Target, a phosphagen kinase C-terminal domain-containing protein from Spirochaetota (the sequence may cover just one domain): MTNGVSPKDAWYTCDGPDSDVCLSSRLRLARNLGGFVFPAVLKSDEAERIQSLVFDAFNHVDEVDLYQMIRLSGIDGPGRKILAERGLLETGAGSEPWKAVILREDGVLSATVNIEDHLRIAAYQPGLSLKTVFDLATALEGKMQERLHFASLAGFGYLASSLSNTGSGMKISALLNLPALEMTGLIERVIREFLSQQYIIRGYYGAGRDSAQSQVASLGALYHISNASAGVGTIESQLAFMEQGAAKLVELERKAREDLWARRKTEVEDAVFRAIVTAKYARFISLTEGVSLLGSLRLGLYLGLVTGVLHRDLTALLYRIQTAHIGFVISSTGIIIEEDITSEEMKLDRLRAMVIQEVLKTADIHERR

Starting design, a 73-residue minibinder: GMSGEERKKYKKRLKQMIKDYKKFIELLQLQIRLFEESDDLDPEWRERKVKEYRLLVKIVEKKLKEIEERYAQ

A model of the two together, with the target as the first chain:
Amino acid sequence: MTNGVSPKDAWYTCDGPDSDVCLSSRLRLARNLGGFVFPAVLKSDEAERIQSLVFDAFNHVDEVDLYQMIRLSGIDGPGRKILAERGLLETGAGSEPWKAVILREDGVLSATVNIEDHLRIAAYQPGLSLKTVFDLATALEGKMQERLHFASLAGFGYLASSLSNTGSGMKISALLNLPALEMTGLIERVIREFLSQQYIIRGYYGAGRDSAQSQVASLGALYHISNASAGVGTIESQLAFMEQGAAKLVELERKAREDLWARRKTEVEDAVFRAIVTAKYARFISLTEGVSLLGSLRLGLYLGLVTGVLHRDLTALLYRIQTAHIGFVISSTGIIIEEDITSEEMKLDRLRAMVIQEVLKTADIHERR
Amino acid sequence: GMSGEERKKYKKRLKQMIKDYKKFIELLQLQIRLFEESDDLDPEWRERKVKEYRLLVKIVEKKLKEIEERYAQ
Repeated sequence: MTNGVSPKDAWYTCDGPDSDVCLSSRLRLARNLGGFVFPAVLKSDEAERIQSLVFDAFNHVDEVDLYQMIRLSGIDGPGRKILAERGLLETGAGSEPWKAVILREDGVLSATVNIEDHLRIAAYQPGLSLKTVFDLATALEGKMQERLHFASLAGFGYLASSLSNTGSGMKISALLNLPALEMTGLIERVIREFLSQQYIIRGYYGAGRDSAQSQVASLGALYHISNASAGVGTIESQLAFMEQGAAKLVELERKAREDLWARRKTEVEDAVFRAIVTAKYARFISLTEGVSLLGSLRLGLYLGLVTGVLHRDLTALLYRIQTAHIGFVISSTGIIIEEDITSEEMKLDRLRAMVIQEVLKTADIHERR
Repeated sequence: GMSGEERKKYKKRLKQMIKDYKKFIELLQLQIRLFEESDDLDPEWRERKVKEYRLLVKIVEKKLKEIEERYAQ
């Protein structure tokens, strides 16, 4: 991160389970303090009081020295966009001093204060690690609850600013690369079938963006799977439910990848080989194209068509190529781009291509027989 | 069968739940009024949130009625 978190230390640079398909796991808990209205209509003096209570409680969590508590008024626009691209702050959160983020240096745990709810705790892990994000988030929430009175009702659950979050306040999700389900034409049926079972599958349209509900193809064949409601069952049953659904979706993609290789080998080879050649030699790469290349390369790694890079390299690139991340590199390092490149958009696309090429310079085509 | 002491504890818990549910309903109703009175929120978003909170009030009121009926026994 631009302020206090090194890319080498960030969670998305590490290996995780099932990373051939699953890039990351996320869990978020929404909580509000008893006796206060939700943030949208909260008066500034009450909002400041809530922030103070949350900060005081947070000063007692384990390993507190690994966290920064930062008021939104102390973060500039580019910094907020970078946080949004990393999923640590929603877009449009504002800049009022009674709003805040609390960030662990590796991004594994974070919280927001007075944005949509008084407190939202989030946990991230690489790969398919839903139990781990559950344990991390609930442990932190437990420490916070020692000093905070969360608005809840016995027999009902936690009050949240959105009805869909009322109950457990928990949203569990995984980010998956599903190129074979797309290429075989199965993705829309899978989305409908999973929805009927209370799983939401939504396309990825860029880190930090609130995408419209969509059943169409996404950037890079990346999809989020999440629970539809926080109000059904215990939090342990909601975790088990999501573990089952995410694992099933991973297996469906793996089966589709094997079917593509068995039945449409040349087509798959062409897609993967074009992606690696483009990634290593293109002079301009848009964000949309960059995400697409990374998705094809992940498929290539699964199939043994690409060597010399790791799944974690592709995941880290997904974050490093985002527009605000690239813009920060241009503004902070003074890097010199060819003089004939004059537009800001072309400068971003040029640097994105350079970043991708540097990481993938060791990548090579491996032809399977 | 519940002992007399267990029944007293059960009734006390129901009474506390009734108090908590009523306080929640009051807070939600305040939330609705503040949304309806706000001039600086997007009108369509505000209307959707008010409808959402009114639905939540009805859900919580239904559960409160169930708890009150059990307490009355």

The site is made mostly of loops and comes from two main stretches of the target. One runs from F36 to V41 and offers the hydrophobic side chains of V37, F38, A40 and V41. The other runs from about A151 to T166 and includes L153, F156, L159 and the helical residue L163. Both stretches also expose backbone groups that can form hydrogen bonds.

The binder covers this surface with two helices. Helix 1 reaches from target A154 to V41, with binder Y21 and Q31 hydrogen bonding to the backbone of target A154 and F38, respectively. Helix 2 lies against target A40, F38, F156 and the segment from S161 to L163.

All structures here are computed models, so every effect on binding is a prediction, not a measurement. Each variant makes one replacement in the baseline, which is the best design up to that point and begins as the starting design.

## Q31→F in helix 1

With Q31→F, predicted affinity is much lower. In the baseline, binder Q31 rests against target F38 and hydrogen bonds to its backbone. The variant cannot be placed on the target with any confidence, so there are no new contacts to compare.

Phenylalanine has no side-chain group that could make the hydrogen bond, and its ring is bulkier and stiffer than glutamine. Lost polarity and crowding against the loop are both plausible causes, and this variant cannot separate them. The baseline keeps Q31.

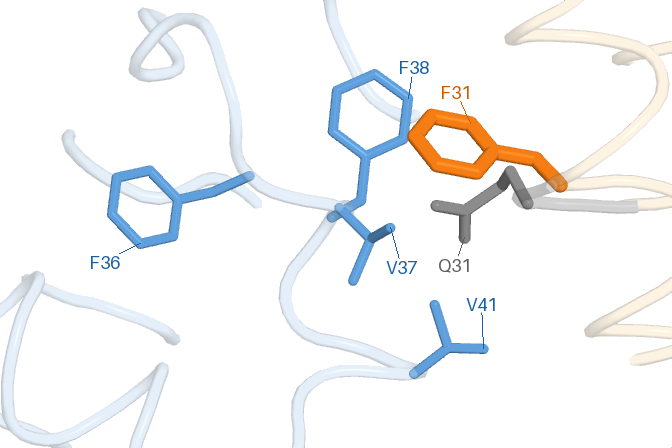
Binder Q31→F beside target F36, V37, F38 and V41, with the old side chain in gray, the new one in orange and the target residues in blue. Dashes in these pictures mark polar contacts in a single prediction; the description keeps to bonds found in a majority of the models.

## V60→L in helix 2

V60→L is predicted to strengthen binding. Binder V60 touches only target F156, whereas leucine reaches both F156 and L153. Its extra carbon probably lets it fill more of the hydrophobic space between them.

Contacts also shift elsewhere on helix 2. Binder K49 gains a hydrogen bond to target S162 and binder Y53 gains one to the side chain of target S161, while binder E52 stops resting on S162. These shifts may contribute as well. The L60 variant becomes the baseline.

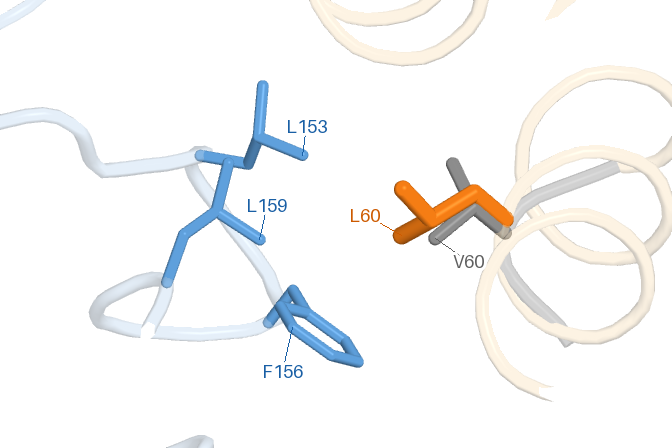
Binder V60→L with target L153, F156 and L159.

## Y53→W in helix 2

The replacement Y53→W is predicted to impair binding severely. Binder Y53 links the two stretches of the site, setting its ring against target F38 and hydrogen bonding to both the backbone and the side chain of target S161. Tryptophan keeps the F38 contact and the backbone bond but loses the bond to the serine side chain.

Binder L30 and L34 also come away from target V37, although binder L28 now meets target F38 and binder L56 meets target T166. This pattern suggests that the larger ring changes how the binder sits, at a cost to helix 1. Y53 stays.

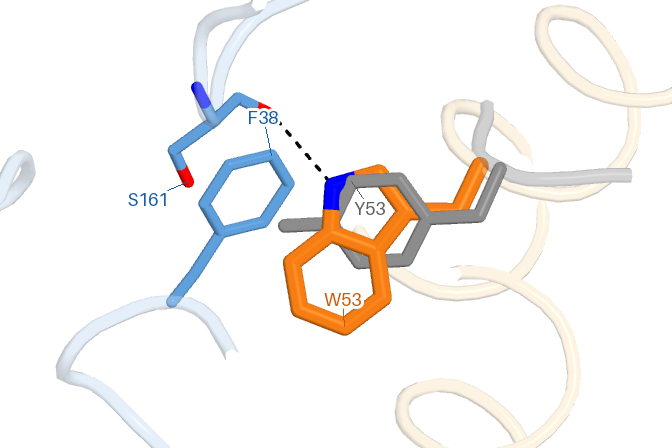
Binder Y53→W next to target F38 and S161.

## Y21→W in helix 1

Y21→W gives a lower predicted affinity. The ring of binder Y21 lies on target L153, and its hydroxyl bonds to the backbone of target A154. Tryptophan still covers L153 and adds target F156, but the hydrogen bond is gone.

Binder M17 also loses target A154, binder L60 loses target L153, and binder Y53 loses its bond to the target S161 side chain. The broader aromatic surface apparently cannot make up for a well-placed hydroxyl and the packing around it. The baseline retains Y21.

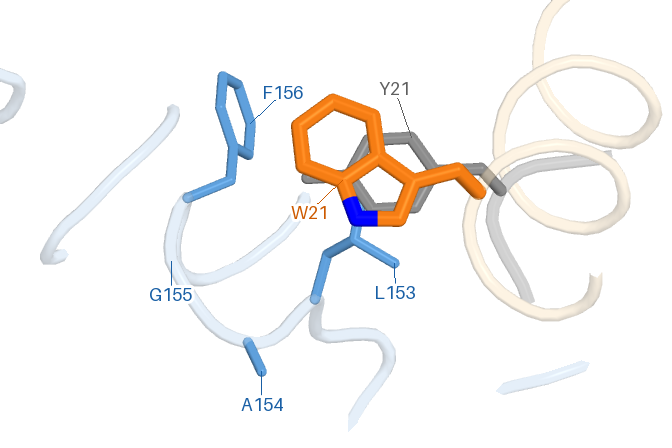
Binder Y21→W alongside target L153, A154, G155 and F156.

## K63→A in helix 2

K63→A is predicted to weaken binding. Binder K63 lies against target F156, a contact that suits lysine because its charge sits at the end of a long hydrocarbon chain. Alanine makes no lasting contact with the target, presumably because it is too short.

Target S161 also loses its backbone bond with binder K49 and its side-chain bond with binder Y53. The lysine may therefore help to position helix 2 as well as cover the ring. K63 is kept.

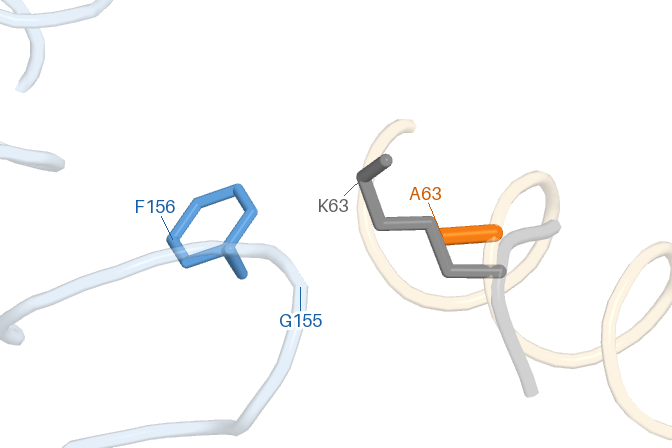
Binder K63→A near target G155 and F156.

## Y53→G in helix 2

For Y53→G, predicted affinity is lower. Glycine has no side chain, and the contact with target F38 and the hydrogen bonds to target S161 all disappear. Elsewhere, binder Q31 picks up target V41, and binder F24 loses touch with target S152.

The missing interactions are a likely cause, and glycine also tends to destabilize helices. The penalty is nevertheless smaller than with tryptophan, which suggests that this position copes better with a gap than with excess bulk. Tyrosine remains in the baseline.

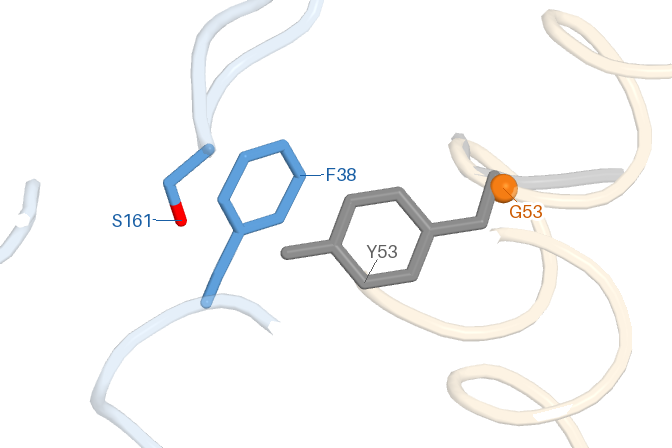
Binder Y53→G with target F38 and S161.

## Y21→M in helix 1

Y21→M is predicted to weaken binding greatly. Methionine preserves the contact with target L153 but cannot reproduce tyrosine's bond to the backbone of target A154. As with tryptophan, binder M17 parts from A154, binder L60 parts from L153, and binder Y53 no longer bonds to the target S161 side chain.

Both replacements at position 21 lose the same interactions, which points to a role for the tyrosine hydroxyl. Methionine may fare worse because it also lacks an aromatic ring and the extra contact that tryptophan makes with target F156. The baseline is unchanged.

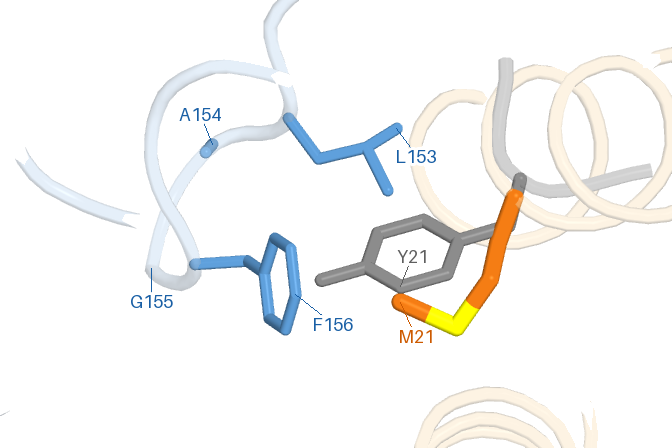
Binder Y21→M beside target L153, A154, G155 and F156.

## K63→N in helix 2

With K63→N, predicted affinity is far lower. Asparagine only grazes target F156, where lysine lies against the ring. Binder Y53 loses its bond to the target S161 side chain, while binder L27 gains contact with target V37.

A short polar amide is probably a poor substitute for lysine's hydrocarbon chain, and both replacements here fit a need for reach toward F156. The contacts do not explain why asparagine costs more than alanine. K63 again stays.

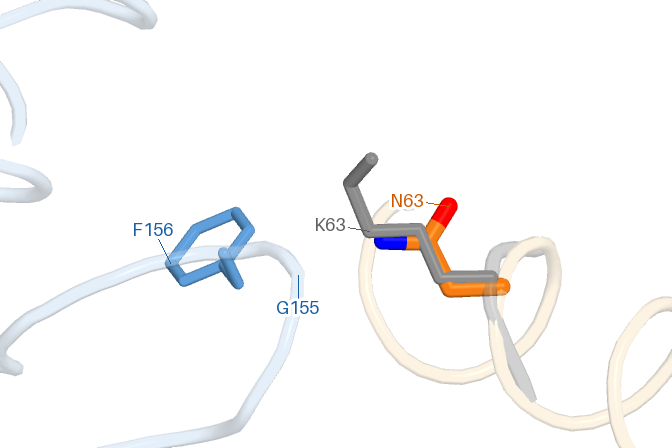
Binder K63→N next to target G155 and F156.

## F24→I in helix 1

F24→I is predicted to improve binding. Binder F24 spreads across target A151, S152, L153 and L159. Isoleucine touches only the two leucines, and binder K49 loses its hydrogen bond to target S162.

Since contacts are only lost, they do not account for the gain. One possibility is that a compact aliphatic side chain fits against the leucines with less strain than a rigid ring. I24 joins L60 in the baseline.

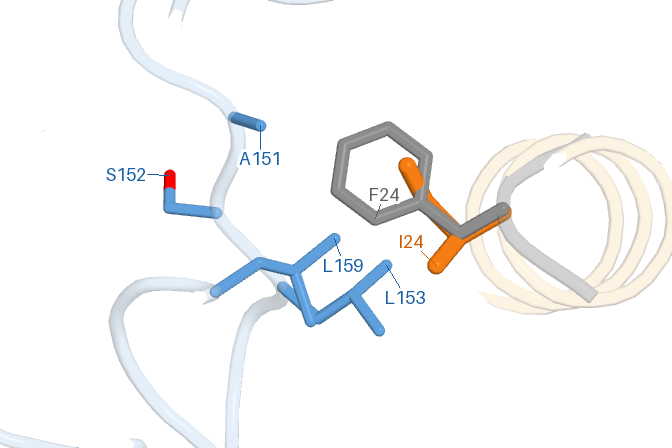
Binder F24→I with target A151, S152, L153 and L159.

## Q31→N in helix 1

Q31→N gives a higher predicted affinity. In the current baseline, binder Q31 touches target V37 and F38 and bonds to the F38 backbone. Asparagine does all of this with a side chain one carbon shorter. Binder L28 now settles against target F38 and L159, and binder K49 regains its bond to target S162.

The shorter amide may let helix 1 sit closer while preserving the hydrogen bond. That reading also fits the large predicted loss with phenylalanine, which is bigger and nonpolar. N31 is carried forward with I24 and L60.

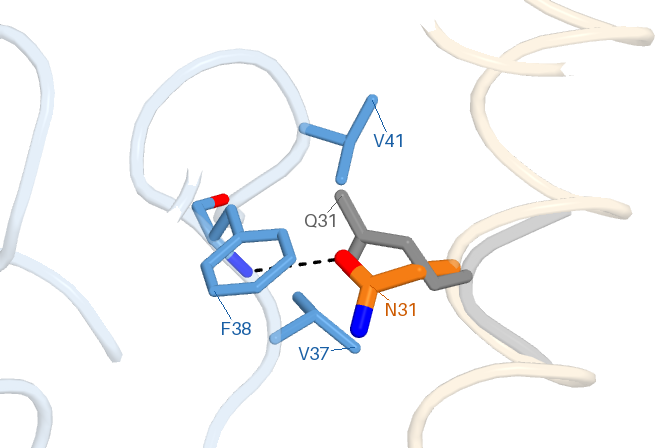
Binder Q31→N alongside target V37, F38 and V41.

## E52→N in helix 2

E52→N leaves predicted affinity about the same. Binder E52 both touches target L163 and hydrogen bonds to its backbone. Asparagine keeps the contact without the bond, and binder L55 comes away from L163.

This backbone bond seems to add little, perhaps because glutamate gives up favorable interactions with water to form it. The baseline keeps E52.

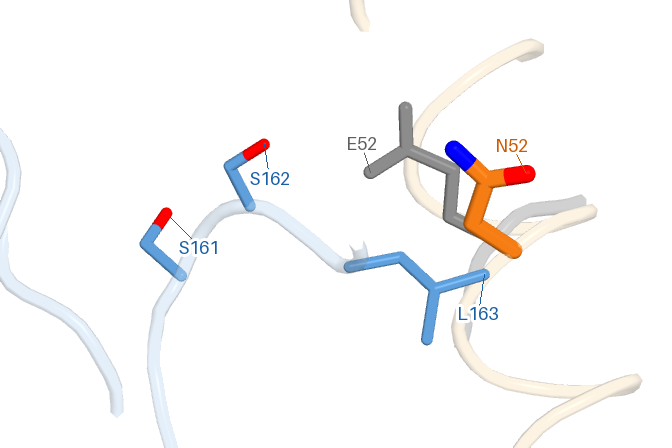
Binder E52→N near target S161, S162 and L163.

## L55→K in helix 2

The replacement L55→K has no clear effect on predicted binding. Lysine rests on target L163 as leucine does, and no other contact changes. Its hydrocarbon chain probably supplies the modest nonpolar cover needed here while the charged tip stays in water. L55 is retained.

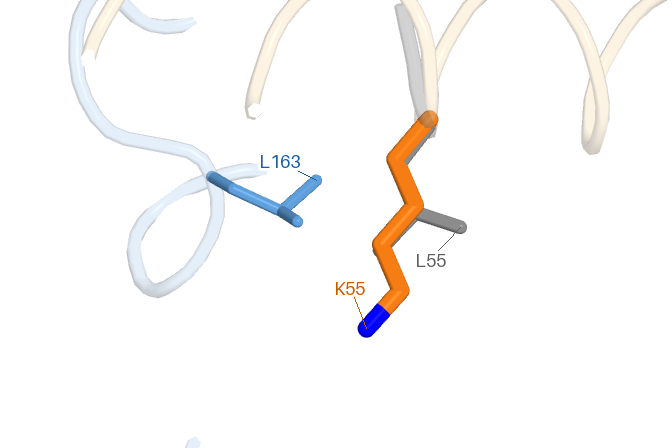
Binder L55→K beside target L163.

## L34→Y in helix 1

With L34→Y, predicted affinity is essentially unchanged. Binder L34 sits on target V37 and V41, and tyrosine keeps both while extending to target K43. On the other helix, binder L55 loses contact with target L163.

There appears to be room for a larger side chain here, but the added contact is either worth little or offset by the loss. The baseline keeps L34.

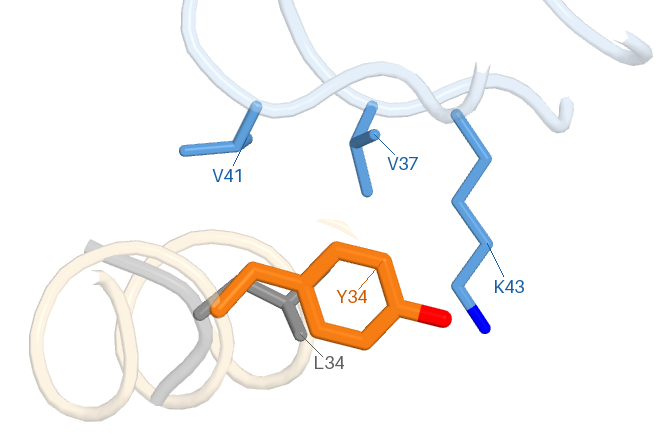
Binder L34→Y with target V37, V41 and K43.

## The resulting design

The best design overall combines V60→L, F24→I and Q31→N. Its predicted affinity is much higher than that of the starting design, and its interface is modelled with confidence.

Final sequence: GMSGEERKKYKKRLKQMIKDYKKIIELLQLNIRLFEESDDLDPEWRERKVKEYRLLVKILEKKLKEIEERYAQ

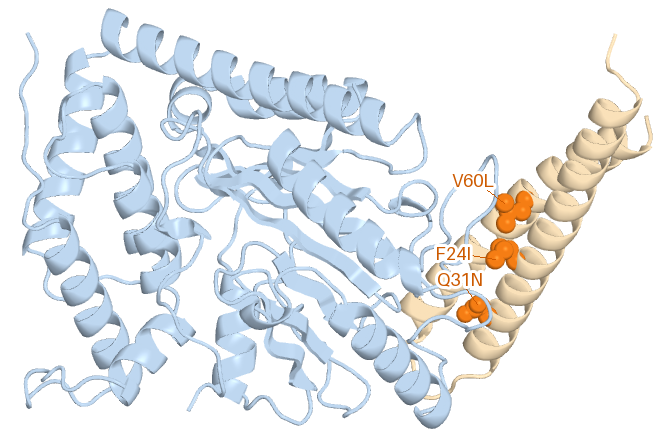
The whole final complex, with the target in pale blue, the binder in pale orange and the side chains that differ from the start as orange spheres.

## What this target wants from a binder

The predictions favor hydrophobic packing across both stretches of the site, combined with closely fitted hydrogen bonds to the target's loops. Binder positions 21, 31 and 53 appear central to this. The preferred residues are tyrosine at 21 for the backbone of target A154, asparagine at 31 for the backbone of target F38, and tyrosine at 53 to bridge target F38 and S161.

Over the hydrophobic patch of target L153, F156 and L159, the models prefer medium-sized aliphatic side chains, with isoleucine at binder position 24 and leucine at 60. They also favor the long lysine side chain at 63 against F156. Binder K49 is never varied, but in the final model it forms a salt bridge with target E116 and hydrogen bonds to target S161 and S162. Binder positions 34, 52 and 55 each tolerate the one replacement tried, so they look like the safer places for variation.

The predictions argue against larger aromatic rings at binder positions 21, 31 and 53, against removing the hydrogen-bonding groups there, and against short side chains at 63. They reward fit more than the extent of contact, since a smaller residue is preferred at 24 and extra reach at 34 brings no clear gain.